# Side-chain swaps in a nanobody against a bacterial RidA protein

The target is a bacterial protein of the RidA family. The site combines a helix face, where small nonpolar side chains lie among acidic ones, with neighbouring loops that carry prolines and other nonpolar residues.

Target sequence: MTNLKAPTPVGPYSMFRYLSNKTNWTMAGSIPIDPLSGKLNNDTVEDEVNQVFDNIEAVLAENDKTLKDIGKFTVFLMDLSYTPLVNAEIEKRIKGAYPARSTIQVAGLPMGSRVEIECLG

Starting nanobody: EVQLVESGGGLVQAGGSLRLFCAASGFIVSDHFMAWLRQAPGKRREWVALIVRNGKTLYAKSVKDRFTISRDNAKNTVSLQMNSLKPEDTAIYFCAKLLGMYPGKHGSWGQGTQVTVSS

Computed backbone of the complex, before any changes:
Amino acid sequence: MTNLKAPTPVGPYSMFRYLSNKTNWTMAGSIPIDPLSGKLNNDTVEDEVNQVFDNIEAVLAENDKTLKDIGKFTVFLMDLSYTPLVNAEIEKRIKGAYPARSTIQVAGLPMGSRVEIECLG
Amino acid sequence: EVQLVESGGGLVQAGGSLRLFCAASGFIVSDHFMAWLRQAPGKRREWVALIVRNGKTLYAKSVKDRFTISRDNAKNTVSLQMNSLKPEDTAIYFCAKLLGMYPGKHGSWGQGTQVTVSS
């Protein structure tokens, strides 16, 4: 039997959810999963950052949002030295009026990712 | 049972246009994220264009304003209009059905159609 509905999440979480006020929203943290293969796009940290932002834009578009609707990024990195790569990608994709931000070094991320980014708006 | 068949590729002069078509069977295109991908010789597969379930579209920067993805829900097809083609657009182009952004899930894609842009 062919499933004609949207794919189900792998775990017990939503990719995008409105908060109880039905105006503000949050997203699951995005890691650099290639949506075609289901594997990380991780040859380089730059590949991971690019894939994370592509994934964020796709989820936002599905929910009638763009990167300009983001109020805050929370950036989880395996090494803070990756910060310039994240900065460069934000500058490339968002022109002015940057979101608020926290950047944090972590001990581990899912599937061995080096980058994970969570969004609120 | 899921099948994606790309067509419309060919040889075109730089600056020209092509329209690619993707005929889908075994699923409804509007229930999924649908994408065009491309792979040039010796290069990694790259995203070109995406259409999400609500009809919003996203493009790689290298093709933005030159390429347009669309779908025809009545015909269950996805198309890619490619204008102002450049030699660097030469690649095999694939239509893909995505299952989402979840670990361990993978999409389906067709055999691809060759686009060759001569100078």
């Amino acid at each position: 039997m062919t499933n004609l509905k949207a794919p189900t999440p792998v775990g017990p979480y939503s990719m995008f959810r409105y908060l109880s006020n039905k105006t503000n929203w949050t997203m699951a943290g995005s890691i650099p999963i290639d949506p075609l293969s289901g594997k990380l796009n991780n040859d380089t940290v730059e590949d991971e950052v690019n894939q994370v932002f592509d994934n964020i834009e796709a989820v936002l578009a599905e929910n009638d949002k763009t990167l300009k609707d983001i109020g805050k990024f929370t950036v989880f990195l395996m090494d803070l030295s990756y910060t310039p790569l994240v900065n460069a990608e934000i500058e490339k994709r968002i022109k002015g009026a940057y979101p608020a931000r926290s950047t944090i070094q972590v001990a581990g991320l899912p599937m061995g990712s080096r980058v994970e980014i969570e969004c609120l708006g | 049972e899921v099948q994606l068949v790309e067509s419309g590729g060919g040889l075109v002069q730089a600056g020209g246009s092509l329209r690619l078509f993707c005929a889908a069977s075994g699923f409804i295109v509007s229930d999924h994220f649908m994408a065009w991908l491309r792979q040039a010789p010796g290069k990694r597969r790259e995203w070109v264009a995406l259409i999400v379930r609500n009809g919003k579209t996203l493009y790689a920067k290298s093709v933005k304003d030159r390429f347009t993805i669309s779908r025809d829900n009545a015909k269950n097809t996805v198309s890619l209009q490619m204008n102002s083609l450049k030699p660097e657009d030469t690649a095999i182009y694939f239509c893909a059905k995505l299952l989402g952004m979840y670990p361990g899930k993978h999409g389906s894609w067709g055999q691809g159609t060759q686009v060759t842009v001569s100078s």

All structures and binding changes here come from computational prediction, and none is measured at the bench. Numbering runs sequentially along each chain and follows no antibody scheme.

At the start, the binder's first two recognition loops, CDR1 and CDR2, meet the target helix around Ala58, Ala61 and Glu62. CDR3 reaches the target loops near Val10 and Pro35, and framework residues gather around target Leu36. Each variant is made from the best design so far and compared with it.

## Phe27 to Gln

Binder Phe27, in CDR1, has no stable contact with the target. With glutamine here, the variant is predicted to bind far worse and yields no reliable complex. Contacts do not explain this, though the phenylalanine may support the loop's fold.

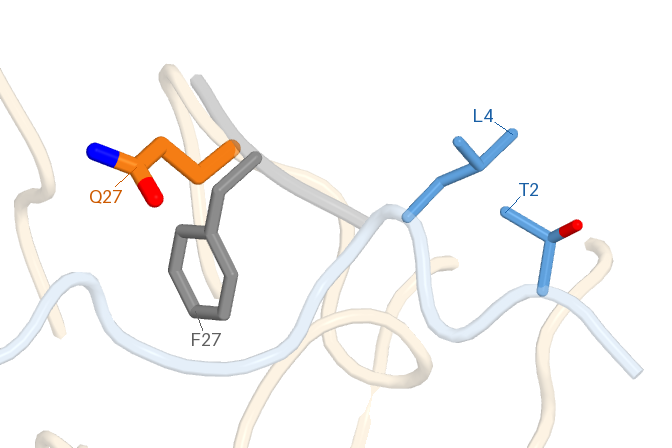
Phe27 to Gln near target Thr2 and Leu4, with the old side chain gray, the new one orange and target residues blue. Throughout, dashed lines are the polar contacts of just the one model drawn; the text counts only contacts that most of the models share.

## Gly26 to Ser and Tyr102 to Met

Binder Gly26, in CDR1, makes no lasting target contact, while Tyr102 in CDR3 rests against target Thr8, Pro9, Val10 and Met15. The predicted effect of the pair is neutral, and neither swap is kept. The serine stays out of the interface, and the methionine only grazes target Val10 and Ile33, suggesting that tyrosine's broad contact is dispensable.

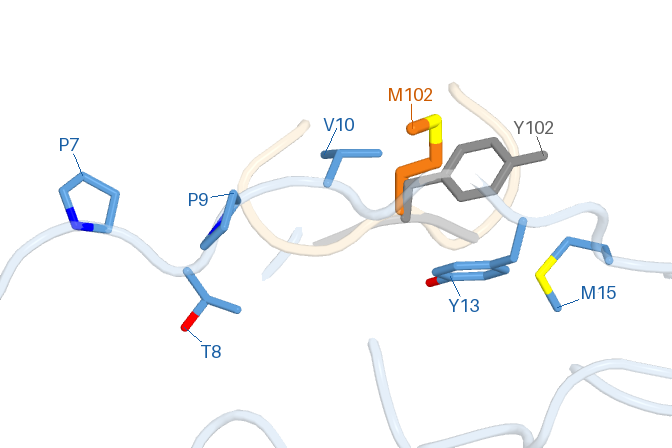
Tyr102 to Met beside target Thr8, Pro9, Val10 and Met15.

## Tyr102 to His

The same tyrosine, lying along the target loop around Pro9, now becomes histidine. This variant outperforms the start in silico and becomes the best design so far. The histidine leans on target Pro9, and binder Trp47 gains a hydrogen bond to target Asp54. A smaller polar ring may let the nanobody settle more comfortably.

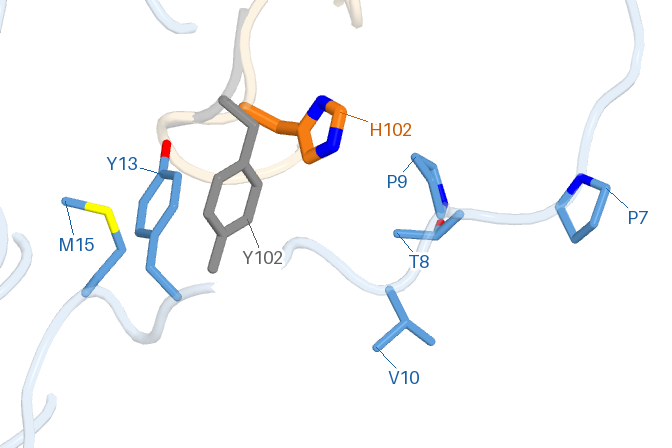
Tyr102 to His beside target Thr8, Pro9, Val10 and Met15.

## Gly107 to Val

Gly107 in CDR3 forms a hydrogen bond, backbone to backbone, with target Leu36. Valine is predicted to be very harmful, leaving no trustworthy binding arrangement, so glycine stays. A branched side chain probably crowds this close approach or restricts the backbone shape it needs.

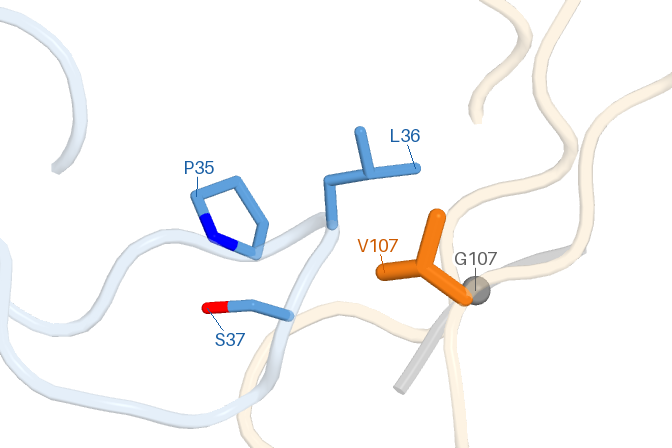
Gly107 to Val, overlaid on the earlier design's pose, with target Pro35, Leu36 and Ser37.

## Leu98 to Val

Leu98 in CDR3 makes nonpolar contact with target Pro35 and Leu36. The valine variant underperforms badly in silico and is set aside. Its placement on the target is uncertain, but valine is one carbon shorter and may leave a gap in this version of the loop.

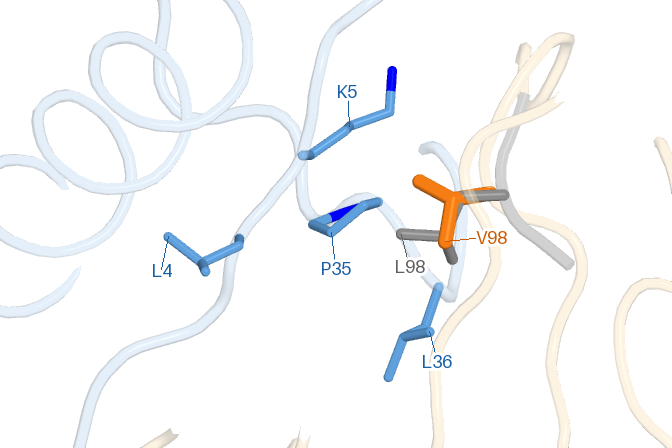
Leu98 to Val with target Leu4, Lys5, Pro35 and Leu36.

## Lys56 to Tyr and Met101 to Thr

Lys56 in CDR2 touches target Ala61 and forms a salt bridge, a pairing of opposite charges, with target Asp64. Met101 in CDR3 lies against target Pro35 and Asn55. Together the swaps have a strongly negative predicted effect, and both are dropped. No dependable complex emerges. The lost charge, the shorter side chain at 101, or both could be responsible.

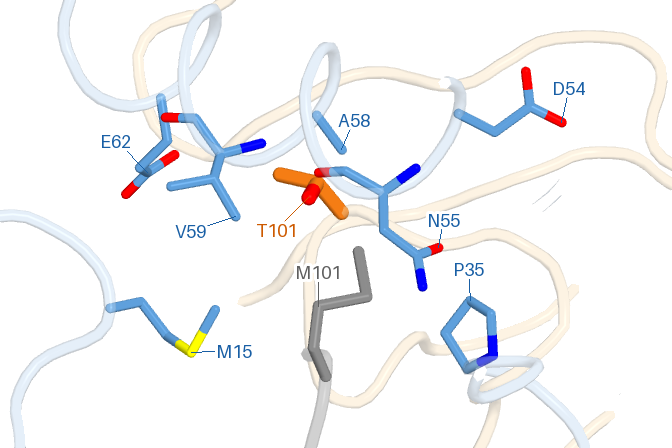
Met101 to Thr, overlaid on the earlier design's pose, near target Pro35, Asn55, Ala58 and Val59.

## Met101 to Phe

Here binder Met101, next to target Pro35 and Asn55, changes alone. Phenylalanine is predicted to be helpful and is carried forward with His102. The ring keeps both contacts and adds target Ala58 and Val59, plausibly filling spare room beside the helix.

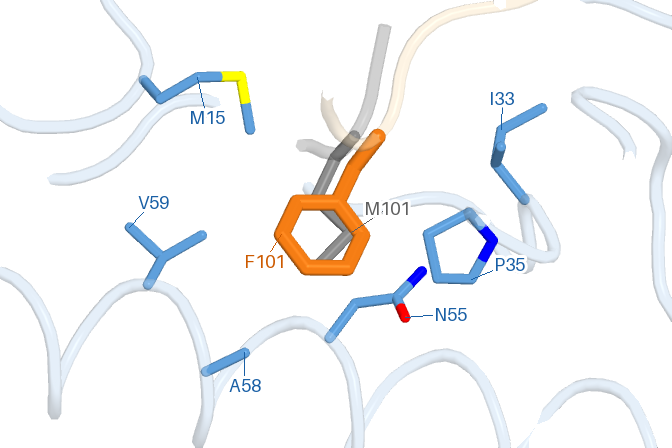
Met101 to Phe among target Pro35, Asn55, Ala58 and Val59.

## Arg53 to His

Arg53 in CDR2 touches target Ala6 and holds target Glu62 through packing, a salt bridge and a hydrogen bond from its own backbone. Predicted binding is far worse with histidine, so arginine stays. The variant finds no convincing placement, perhaps because a shorter, mostly uncharged side chain is a poor partner for glutamate.

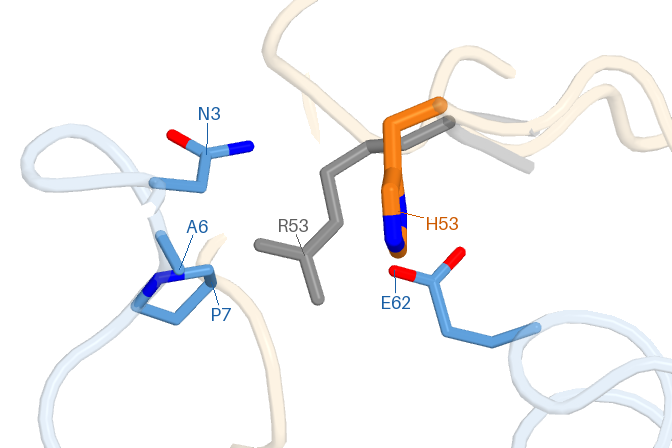
Arg53 to His, overlaid on the earlier design's pose, with target Ala6, Pro7 and Glu62.

## Leu98 to Val and Gly100 to Ile

Both swaps are in CDR3, where Leu98 meets target Pro35 and Leu36, and Gly100 just brushes target Pro7 and Pro35. The pair outperforms the best design so far in silico, and both are kept.

Binder Val98 touches target Pro35, Ile100 spans target Pro35 and Ala58, and Leu99 gains a backbone hydrogen bond to that proline. Binder Phe101 leaves target Pro35 and Asn55 for Met15. Isoleucine may fill space that glycine leaves empty and so accommodate the valine, which fares badly in the earlier loop. It is never tried alone, however, so the credit goes to the pair.

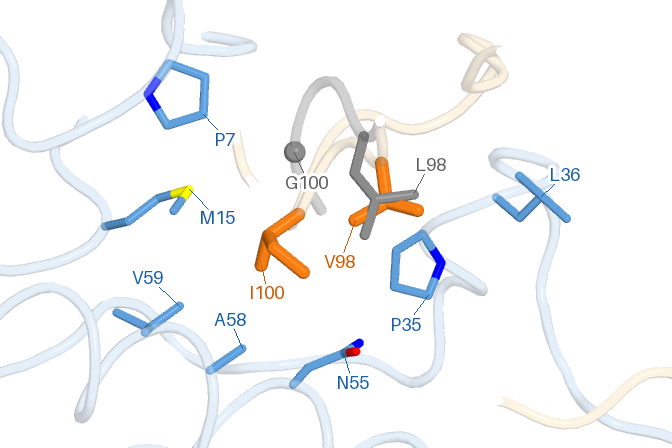
Leu98 to Val and Gly100 to Ile near target Pro7, Pro35, Leu36 and Ala58.

## Val52 to Trp and His102 to Tyr

Val52 in CDR2 sits against target Ala61 and Glu62. Binder His102 now touches target Thr8 and Val10 and hydrogen-bonds to the Thr8 backbone. This variant is predicted to bind much worse and is discarded. With no reliable complex, the cause is open: tryptophan may be too bulky for the helix face, or tyrosine may forfeit the hydrogen bond.

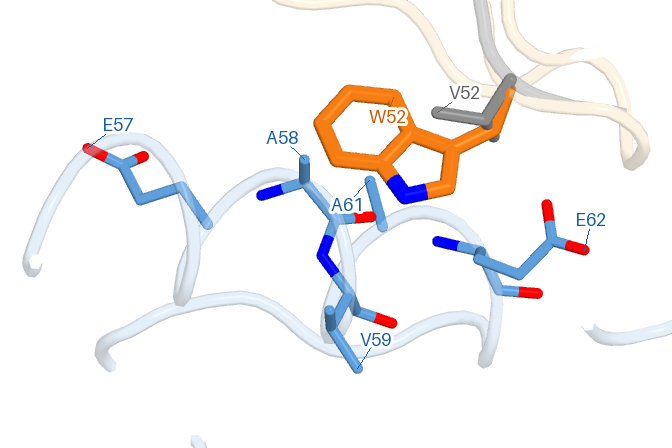
Val52 to Trp, overlaid on the earlier design's pose, against target Ala58, Ala61 and Glu62.

## His102 to Phe

Binder His102, with its hydrogen bond to target Thr8, now changes by itself. The predicted effect is large and negative, and histidine remains. Phenylalanine lies along target Pro7 through Val10 but cannot make that bond, and binder Arg53 loses one to the backbone of target Lys5. Binder Phe101 regains target Asn55. Ring size or polarity seems to matter more at 102 than the extent of contact.

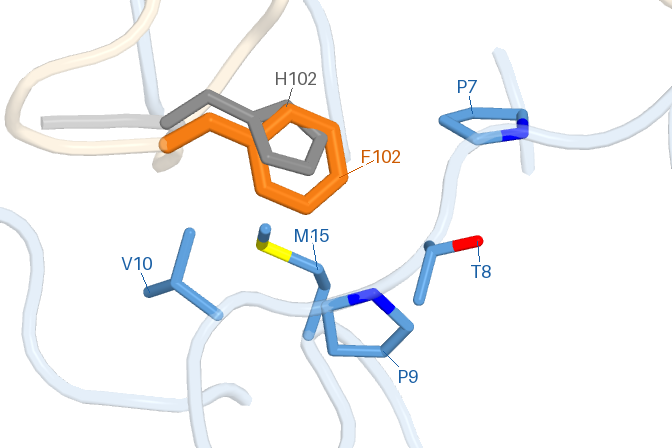
His102 to Phe beside target Pro7, Thr8, Pro9 and Val10.

## Ile100 to Met

Binder Ile100 sits between target Pro35 and Ala58. Methionine underperforms it in silico and is not adopted. The new side chain touches the same residues, while binder Lys105 gains a backbone hydrogen bond to target Gly38 and binder Arg53 loses its bond to target Lys5. These contacts give no clear explanation, though the stiffer isoleucine may hold the loop better.

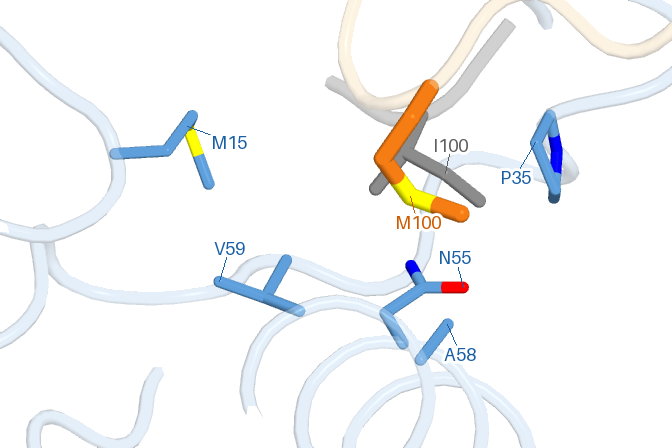
Ile100 to Met among target Pro35, Asn55, Ala58 and Val59.

## Arg53 to Tyr

Binder Arg53 still pairs with target Glu62, and in this design also reaches target Leu4 and the Lys5 backbone. Tyrosine is predicted to be severely harmful, gives no credible complex and is rejected. As with histidine, losing the long, positively charged side chain is the likely cause.

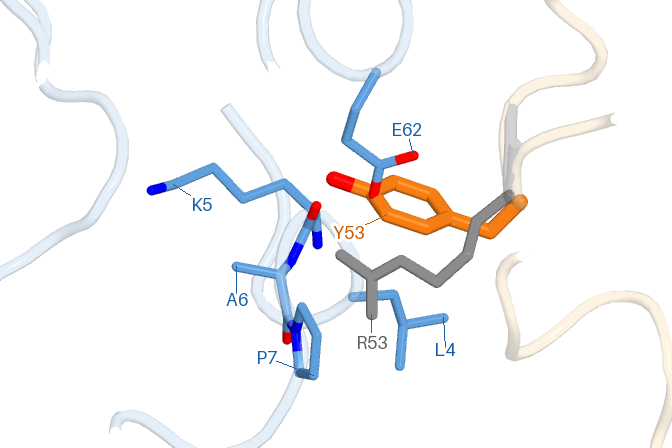
Arg53 to Tyr, overlaid on the earlier design's pose, with target Leu4, Lys5 and Glu62.

## Phe101 to Met

Since the swaps at 98 and 100, binder Phe101 touches only target Met15. With methionine restored, the variant is predicted to bind better and becomes the best design so far. The side chain reaches target Met15, Ser30, Ile31, Ile33 and Asn55.

With Ile100 occupying the space by the helix, a flexible chain probably enters the neighbouring recess more easily than a ring. Binder Arg44 and Arg53 lose hydrogen bonds to target Asn41 and Lys5 respectively, so neither bond appears essential.

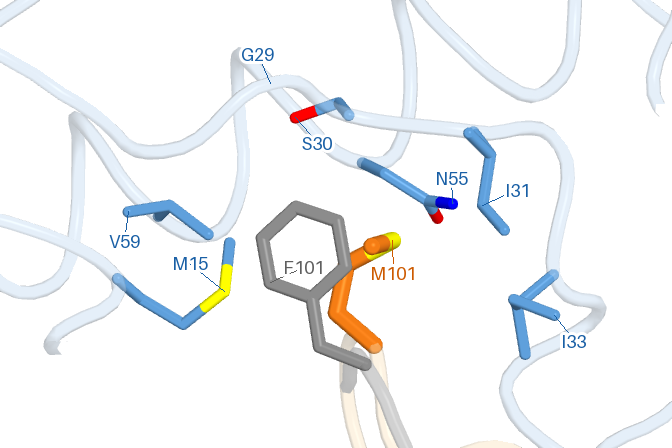
Phe101 to Met among target Met15, Ser30, Ile31, Ile33 and Asn55.

## Phe33 to Asn

Phe33 in CDR1 covers target Ala58 and Glu62. The asparagine variant underperforms by a wide margin in silico, with no well-defined position on the target, so phenylalanine stays. A small polar amide probably cannot replace the ring's broad cover of the helix.

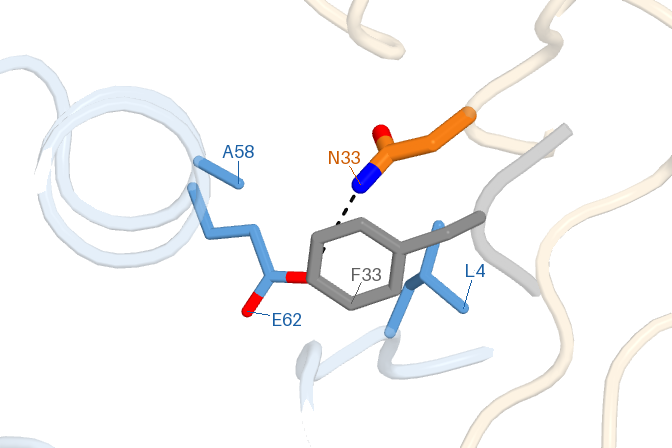
Phe33 to Asn with target Leu4, Ala58 and Glu62.

## Leu99 to Val

Leu99 in CDR3 hydrogen-bonds through its backbone to that of target Pro35. The swap has a negative predicted effect, and leucine is retained. Valine keeps the bond and binder Leu37 gains contact with target Leu36, so the contacts do not account for the decline.

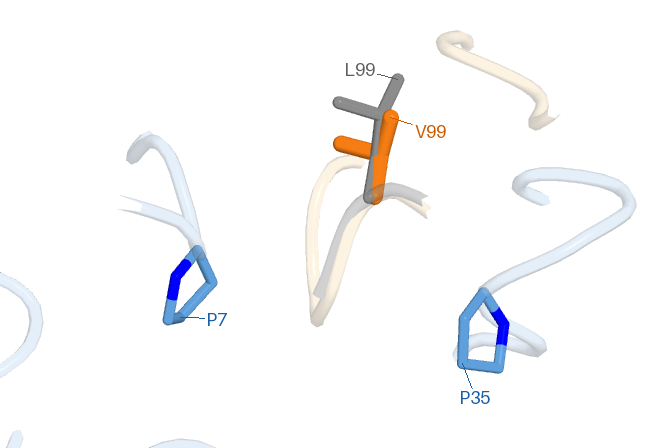
Leu99 to Val near target Pro7 and Pro35.

## The overall best design and what the target wants

The best design carries Val98, Ile100 and His102, with position 101 back at its starting methionine. It is predicted to bind far better than the start, and its interface is modelled with confidence.

Final nanobody: EVQLVESGGGLVQAGGSLRLFCAASGFIVSDHFMAWLRQAPGKRREWVALIVRNGKTLYAKSVKDRFTISRDNAKNTVSLQMNSLKPEDTAIYFCAKVLIMHPGKHGSWGQGTQVTVSS

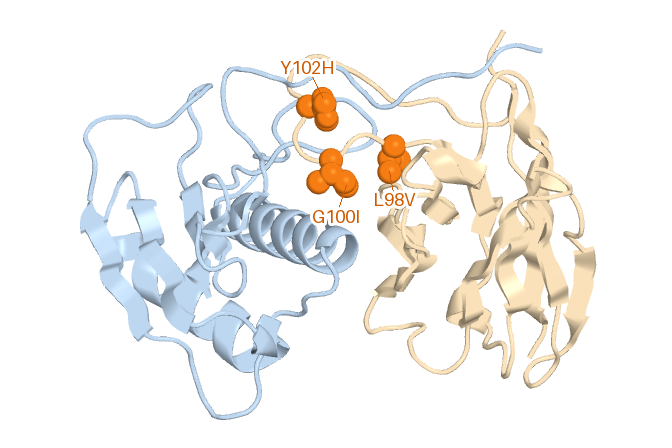
The whole final complex, with the target pale blue, the binder pale orange and side chains that differ from the start as orange spheres.

Along the target helix, the predictions favor nonpolar cover of Ala58 and Ala61, supplied by binder Phe33, Leu50, Val52 and Leu58. They also favor positive charge opposite the acidic residues, most clearly binder Arg53 against target Glu62. Binder Val52 and Lys56, the partner of target Asp64, change only in paired swaps, so their individual importance is less certain.

In CDR3, the predictions favor Val98 together with Ile100 around target Pro35, leucine at 99, flexible Met101 reaching toward target Ile31 and Ile33, and the small polar ring of His102 near target Val10. Backbone hydrogen bonds from binder Leu99, Gly104 and Gly107 fasten this loop to target Pro35, Gly38 and Leu36.

The predictions argue against small polar replacements for binder Phe27 or Phe33, rings in place of Arg53, valine at 99 or 107, methionine at 100 and phenylalanine at 102. At binder positions 98 and 101, the favored side chain depends on its neighbours, so this stretch is best chosen as a unit.